# Mutating a nanobody against a GyrI-like domain-containing protein

Target, a GyrI-like domain-containing protein from Bacilli: MEVRIEEKDAFNIVGVTKRVPIRFEGLNAEIIELAQSITASQHDTMNCLNDLYPHQVVNASFDFDDTRFEGKGELTHMIGFITAKDNPTDELKQLHVESGTWAVFPSTGPFPQTLQDIWGMIYAEWLPESDYIVTAGPEISFTQNNNSEIKYSEIWLPVKKK

Starting nanobody, numbered sequentially along the chain: QVQLQESGGGLVQPGGSLRLSCSASGSDRIIDAMGWYRQALGKQRELVANILSDGNTKYIDSVKGRFTISRDNAKNMVYLQMNSLKPEDTAVYFCNAIELLTGRGIIFDEYWGQGTQVTVSS

Backbone model:
């Protein structure tokens, strides 16, 4: 499993949010409803906020309930763009992310199985053996869409040294 | 990569029926959600009907009782049976698909078809 430790400047994520149940398995209809709620106007606005890498939509999860590791409770899910700009409309939400240290997990493989495996290994294997702890920032992921069954993805985990 | 291909649009008189089909290729998985959106001239694209891999459906109020969404999970096909068509149903209809996995993180991707024109006119 590859990992990079990166220092990132502060940024915003601008997009749509929903409080959704935490589920380790099965269908999460609430996230599907969030994705389907995005209007054409919202899409157009978000696409104008593509000034920072990865220059595409990302998934971000934050504000996890304390029961997260029991597969219970809720989290806030966000579908949006990473940008240095401020949110230009009251139709979208903004999450400000402070500068800090990130563990970045790049992967190339079949979507979505490769990402599912990487997420499991991060918490079960990498994090316990690392010199890092998870901080309060959002957990971010994206997948590059291409003409292949083999897709490039990144998972960004906010961390600091123990 | 999932690719979506719509068919079944056309010109029909008020009160008539059409059946839209959408095939999804490029995935060996059952797709978590499939659905239909429409965009009328000068309007924003709107969700019409949605069906999840477990068979649960949703419809906008203006089509309830007239439209029926269904899917064939083995073939990754989705269908929209449109009955009692009205002039206000005139739009380009787009197939949509969502792949979503949950666990310790959330994995999401969304796909769109090219659209098929439905015109309801006397």
């Amino acid at each position: 499993m590859e990992v990079r430790i990166e220092e990132k400047d502060a940024f915003n994520i601008v997009g749509v949010t929903k409080r959704v149940p935490i589920r380790f398995e099965g269908l999460n209809a609430e996230i599907i409803e969030l994705a389907q709620s995005i209007t054409a106007s919202q899409h157009d606005t978000m696409n104008c906020l593509n000034d920072l890498y990865p220059h595409q939509v990302v998934n971000a999860s934050f504000d996890f309930d304390d029961t997260r590791f029991e597969g219970k409770g809720e989290l806030t899910h966000m579908i949006g763009f990473i940008t240095a700009k401020d949110n230009p409309t009251d139709e979208l939400k903004q999450l400000h992310v402070e500068s800090g240290t990130w563990a970045v997990f790049p992967s190339t493989g079949p979507f979505p199985q490769t990402l599912q495996d990487i997420w499991g290994m991060i918490y079960a294997e990498w994090l316990p053996e690392s010199d890092y702890i998870v901080t309060a920032g959002p957990e971010i992921s994206f997948t590059q869409n291409n003409n292949s069954e083999i897709k490039y993805s990144e998972i960004w985990l906010p961390v600091k040294k123990k | 990569q999932v690719q979506l291909q719509e068919s079944g649009g056309g010109l029909v008189q008020p009160g008539g029926s059409l059946r839209l089909s959408c095939s999804a290729s490029g995935s060996d998985r059952i797709i978590d959600a499939m659905g239909w959106y429409r965009q009328a001239l000068g309007k924003q694209r709107e969700l019409v009907a949605n069906i999840l891999s477990d068979g649960n459906t949703k419809y906008i109020d203006s089509v309830k009782g007239r439209f029926t969404i269904s899917r064939d999970n083995a073939k990754n096909m989705v269908y929209l049976q449109m009955n009692s068509l009205k002039p206000e149903d005139t739009a380009v209809y787009f197939c949509n698909a969502i792949e979503l996995l949950t666990g310790r993180g959330i994995i999401f991707d969304e796909y769109w078809g090219q659209g098929t024109q439905v015109t309801v006119s006397s």

All structures and binding outcomes here were computed, not measured.

## 1. L100I

Leu100, in the binder's CDR3, rested against the target's Asn28, Ile31 and Ile32. Changing it to isoleucine appeared to impair predicted binding, and the starting sequence remained the parent. The variant could not be placed reliably on the target. Isoleucine branches closer to the backbone, which may have suited this helical surface less well.

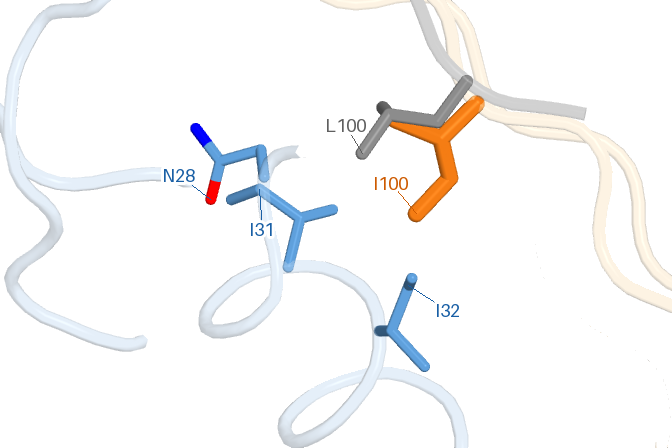
L100I beside target Asn28, Ile31 and Ile32, with the old side chain gray, the new one orange and target residues blue. The close-ups each come from a single predicted structure, whose polar contacts are dashed; the text goes by what most predictions agree on, which may be fewer bonds.

## 2. L101Y

CDR3's Leu101, which touched the target's Pro112, became tyrosine. The computed verdict was a much improved binder, and this became the parent sequence. Tyr101 kept Pro112 and reached target Gln116, probably because its ring covered more surface. Elsewhere, binder Asp54 met target Leu27 and binder Arg104 met target Trp119.

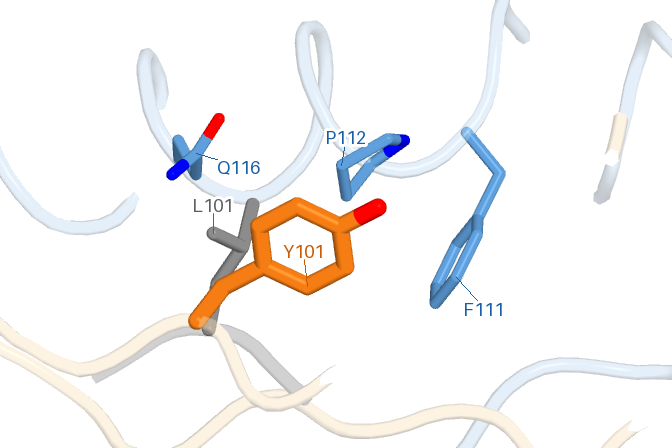
L101Y with target Phe111, Pro112 and Gln116.

## 3. L52I and Y101R

Leu52 in CDR2 lay against target Leu27, Ala29 and Ile32, while binder Tyr101 covered target Pro112 and Gln116. The predicted effect of replacing both was a large reduction in binding, so the parent sequence stayed. No dependable complex emerged, and either the altered branching or the new charge could have been responsible.

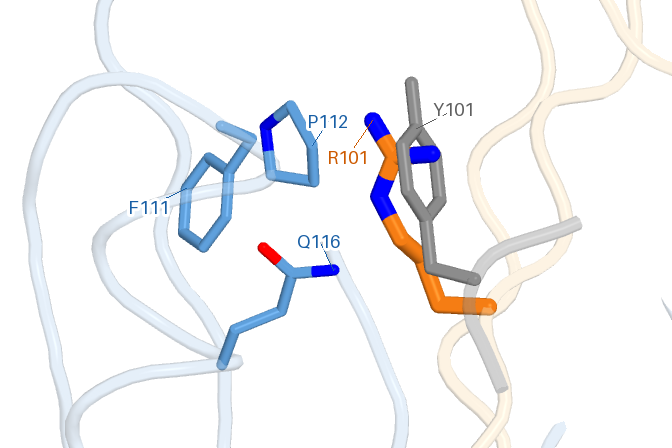
Y101R with target Phe111, Pro112 and Gln116.

## 4. R104Q and I107D

In CDR3, Arg104 touched target Trp119, and Ile107 sat among target Phe111, Leu115, Gln116 and Trp119. With both mutations, the modelled interaction was greatly strengthened, and the pair was carried forward.

Gln104 contacted the target's Phe24, Phe69, Trp119 and Tyr123, and its backbone hydrogen-bonded to Arg68. Asp107 stayed near Phe111 and Leu115, added Phe142, and hydrogen-bonded to Asn59, Ser141 and Thr143 on the target's strands. Burying a carboxylate is usually costly, but these polar partners could have compensated. This variant alone could not apportion the credit.

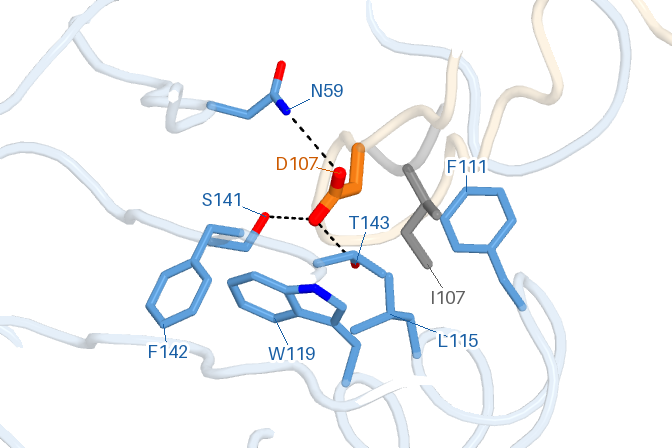
I107D with target Asn59, Phe111, Leu115, Trp119, Ser141, Phe142 and Thr143.

## 5. R29K

Arg29 in CDR1, now touching target Pro112, became lysine. The variant was expected to keep about the affinity of the parent sequence and was not adopted. Lys29 made the same contact, suggesting that either long, basic side chain would serve.

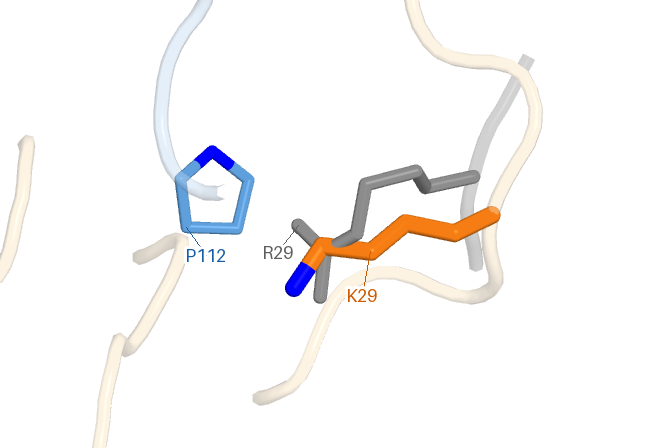
R29K with target Pro112.

## 6. D107Y

Tyrosine replaced binder Asp107, the hydrogen-bond partner of target Asn59, Ser141 and Thr143. D107Y appeared to impair predicted binding severely and was discarded. Tyr107 lay against the target's Phe111, Leu115 and Trp119 and bonded to the backbone of Gln116, but the bonds to the strands were gone. Aromatic packing evidently could not make up for them.

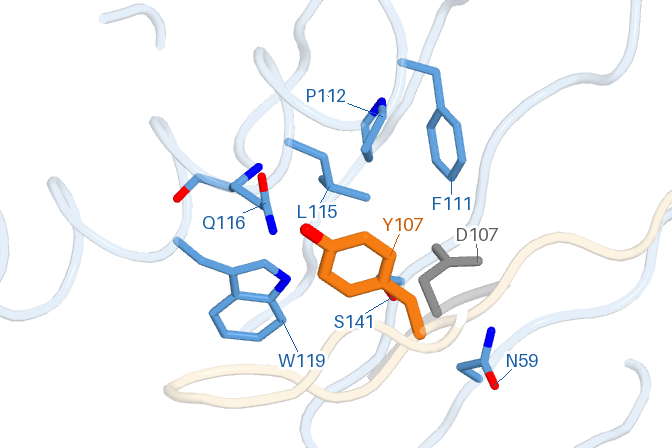
D107Y with target Asn59, Phe111, Pro112, Leu115, Gln116, Trp119 and Ser141.

## 7. D107T

The same aspartate, with its bonds to the target's strands, next became threonine. The prediction was again a much poorer binder, leaving the parent sequence unchanged. Thr107 touched target Phe111 and Leu115 but made none of those bonds. Being small and polar was apparently not enough without the carboxylate's reach and geometry.

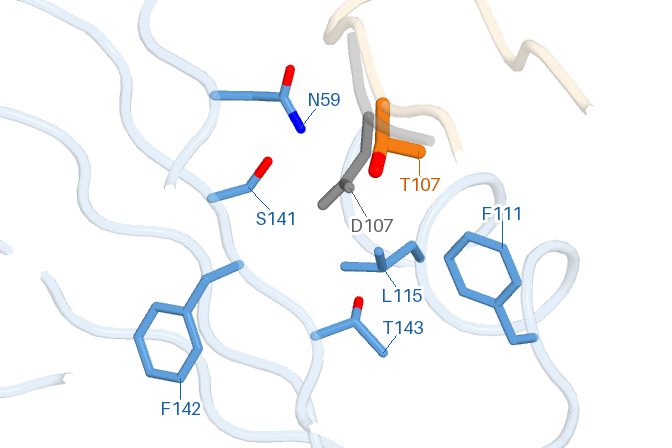
D107T with target Asn59, Phe111, Leu115, Ser141, Phe142 and Thr143.

## 8. G105L

Gly105 in CDR3 only grazed target Trp119. The computed effect of leucine here was a large reduction in binding, and glycine stayed. Leu105 reached target Trp119 and Ile155, but binder Tyr101 lost Trp119, and binder Gln1 lost target Asn147 and Lys151. The loop may have needed glycine's flexibility or small size.

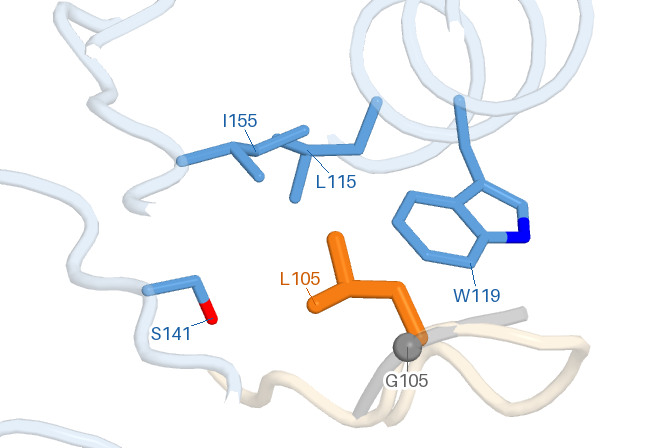
G105L with target Leu115, Trp119, Ser141 and Ile155.

## 9. A33Q

Ala33 in CDR1 sat against target Ile32. In the A33Q variant, the predicted interaction was greatly weakened, and the mutation was dropped. No trustworthy binding mode was found. A long, polar side chain may not have fitted where a methyl group met the target's helix.

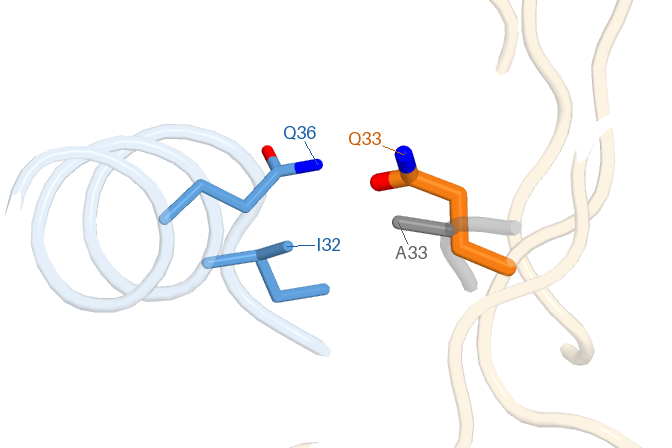
A33Q with target Ile32 and Gln36.

## 10. Q104P and F108L

Binder Gln104 contacted target Phe24, Phe69, Trp119 and Tyr123, and its CDR3 neighbor Phe108 contacted target Ala35, Asn59 and Ile79. The double variant was expected to lose affinity and was set aside.

Pro104 kept only Tyr123 and the backbone bond to target Arg68. Leu108 lost Ile79 and bonded to Asn59 through its backbone, while binder Asp107 traded its bond to Asn59 for one to Trp119. Thinner packing at either position could explain the loss.

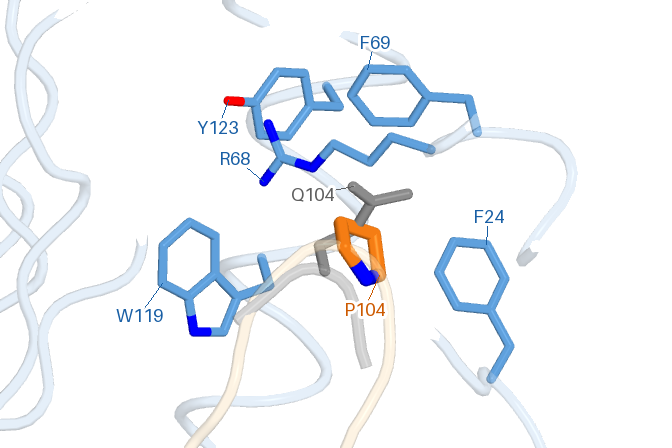
Q104P with target Phe24, Arg68, Phe69, Trp119 and Tyr123.

## 11. D32Y

Asp32 in CDR1, which only brushed target Leu27 and Ile32, became tyrosine. This appeared to impair predicted binding sharply, so the parent sequence stood. The complex could not be modelled with confidence, and the old contacts offered little explanation. The ring may have crowded the interface or disturbed CDR1.

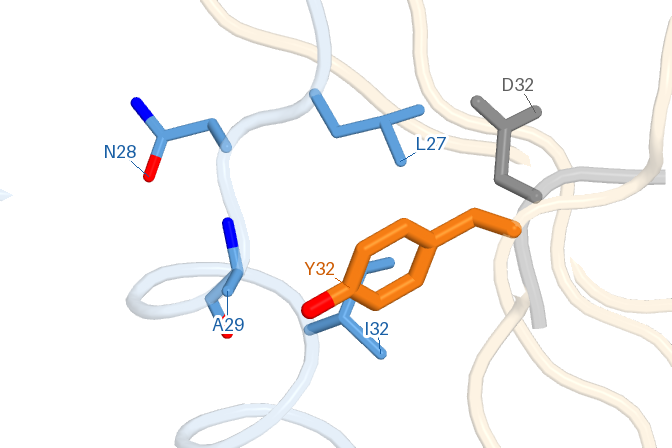
D32Y with target Leu27, Asn28, Ala29 and Ile32.

## 12. D109L

Asp109 in CDR3 formed a salt bridge with target Lys151 and was changed to leucine. The computed verdict was an improved binder, which became the parent sequence. Leu109 nestled against the target's Phe111, Thr143, Asn145 and Lys151. Exposed salt bridges often contribute little because water competes for both charges, so covering this surface was plausibly worth more.

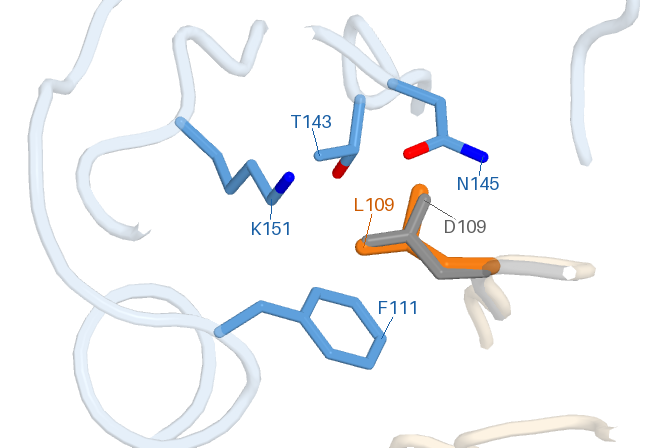
D109L with target Phe111, Thr143, Asn145 and Lys151.

## 13. Q104R

Binder Gln104, lying among target Phe24, Phe69, Trp119 and Tyr123, was returned to arginine. The predicted effect was neutral, and glutamine stayed. Arg104 lost Phe69 but kept the other aromatics and the backbone bond to target Arg68. Together with the substitutions at 107, this suggested that I107D had supplied most of the gain in variant 4.

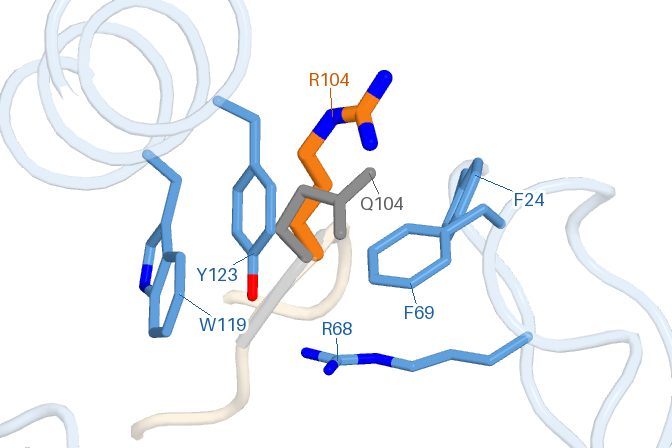
Q104R with target Phe24, Arg68, Phe69, Trp119 and Tyr123.

## 14. K58R and F108H

Lys58 in CDR2 formed a salt bridge with target Glu33, and binder Phe108 touched target Ala35, Asn59 and Ile79. With both replaced, the modelled interaction was preserved, and the parent sequence was retained. Arg58 made only slight contact with Glu33. His108 kept Ile79 and hydrogen-bonded to Asn59, so a polar ring seemed acceptable at this partly polar site.

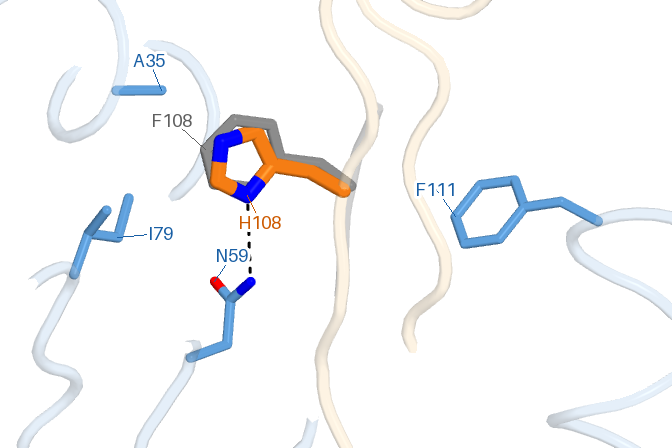
F108H with target Ala35, Asn59, Ile79 and Phe111.

## 15. K58R

Binder Lys58, the partner of target Glu33, was then mutated alone. The variant was expected to match the parent sequence in affinity and was not adopted. The salt bridge disappeared again, as did binder Leu47's contact with target Gln36, suggesting that neither contributed much.

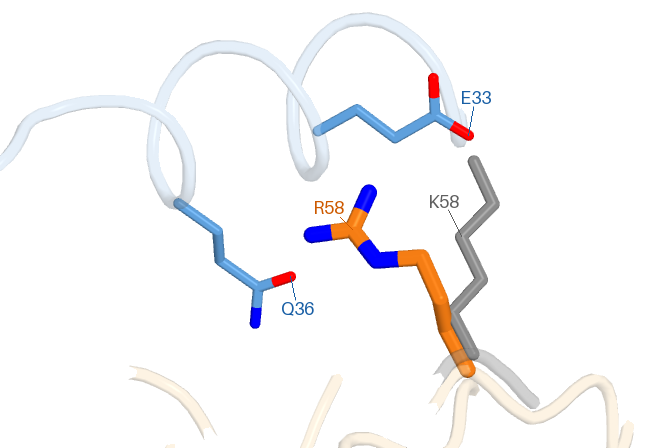
K58R with target Glu33 and Gln36.

## 16. G105L and D107K

Binder Gly105 skimmed target Trp119, while binder Asp107 bonded to target Asn59, Ser141 and Thr143. Changing both appeared to impair predicted binding greatly, and neither mutation was kept. No credible complex was obtained. G105L had already been costly alone, and lysine probably could not replace a hydrogen-bond acceptor, but their shares could not be separated.

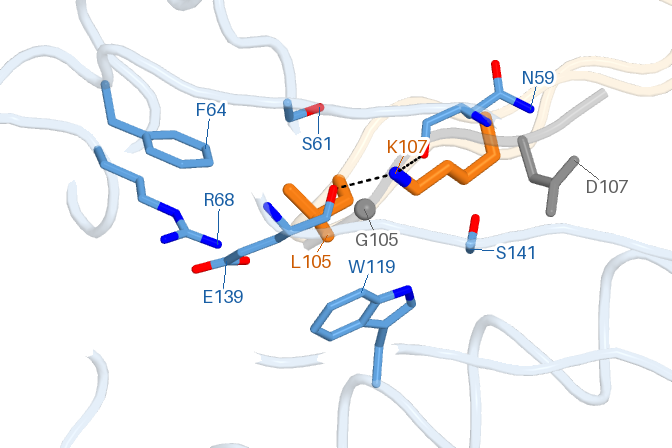
G105L and D107K with target Asn59, Ser61, Phe64, Arg68, Trp119, Glu139 and Ser141.

## 17. G105L and F108L

Leucines replaced binder Gly105, near target Trp119, and binder Phe108, against target Ala35, Asn59 and Ile79. The prediction was a poorer binder, so the parent sequence stayed. Leu105 touched target Leu115, Trp119, Ser141 and Ile155, but Leu108 met its surroundings only loosely. Binder Tyr101 again lost Trp119, and binder Gln104 lost target Tyr123. Bulk at 105 may have displaced the neighboring loop residues.

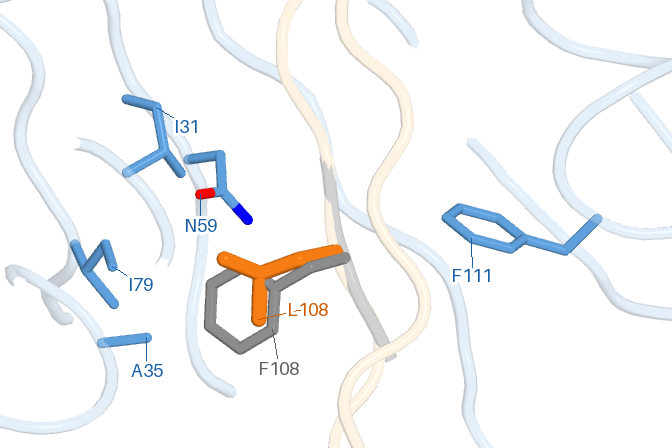
F108L with target Ile31, Ala35, Asn59, Ile79 and Phe111.

## 18. Y101L

Binder Tyr101, by now spanning target Phe111, Pro112, Leu115, Gln116 and Trp119, was returned to leucine. The computed effect was neutral, and tyrosine was retained. Leu101 kept all those contacts except Trp119. The ring's large advantage in variant 2 had apparently depended on context, perhaps fading once the rest of CDR3 was better anchored.

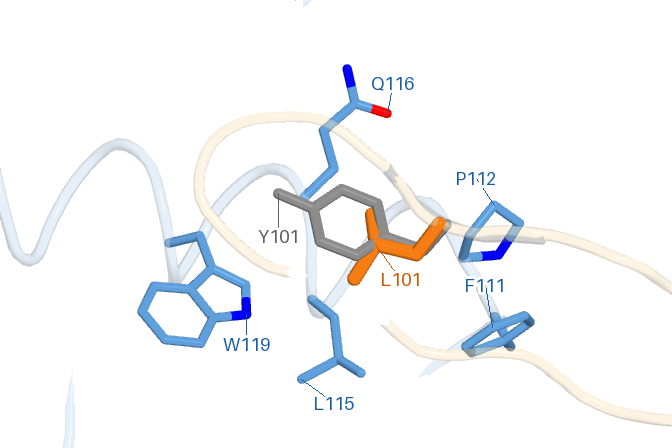
Y101L with target Phe111, Pro112, Leu115, Gln116 and Trp119.

## The final design

The best design was variant 12, carrying L101Y, R104Q, I107D and D109L. It was predicted to bind far better than the starting nanobody, with a confidently modelled interface.

Final sequence: QVQLQESGGGLVQPGGSLRLSCSASGSDRIIDAMGWYRQALGKQRELVANILSDGNTKYIDSVKGRFTISRDNAKNMVYLQMNSLKPEDTAVYFCNAIELYTGQGIDFLEYWGQGTQVTVSS

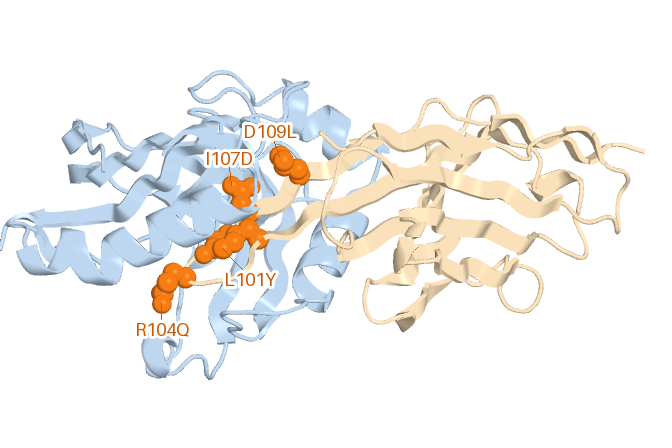
The final complex, with the target pale blue, the binder pale orange and the mutated side chains as orange spheres.

## What this target wants from a binder

The predictions favor an interface carried mainly by CDR3. The clearest preference is for aspartate at binder position 107, hydrogen-bonded to target Asn59, Ser141 and Thr143. Around it, they favor leucine at 109 and tyrosine or leucine at 101, both covering target Phe111. Position 104 accepts glutamine or arginine against the target's aromatic cluster, and 108 seems to prefer a ring, either phenylalanine or histidine.

At the target's helix around Ile32, the predictions favor keeping binder Ala33 and Leu100, and probably Leu52. Lysine and arginine look interchangeable at binder positions 29 and 58. The changes to avoid are added bulk at binder Asp32, Ala33 or Gly105, isoleucine at 100, and any trade of Asp107's hydrogen bonds for packing.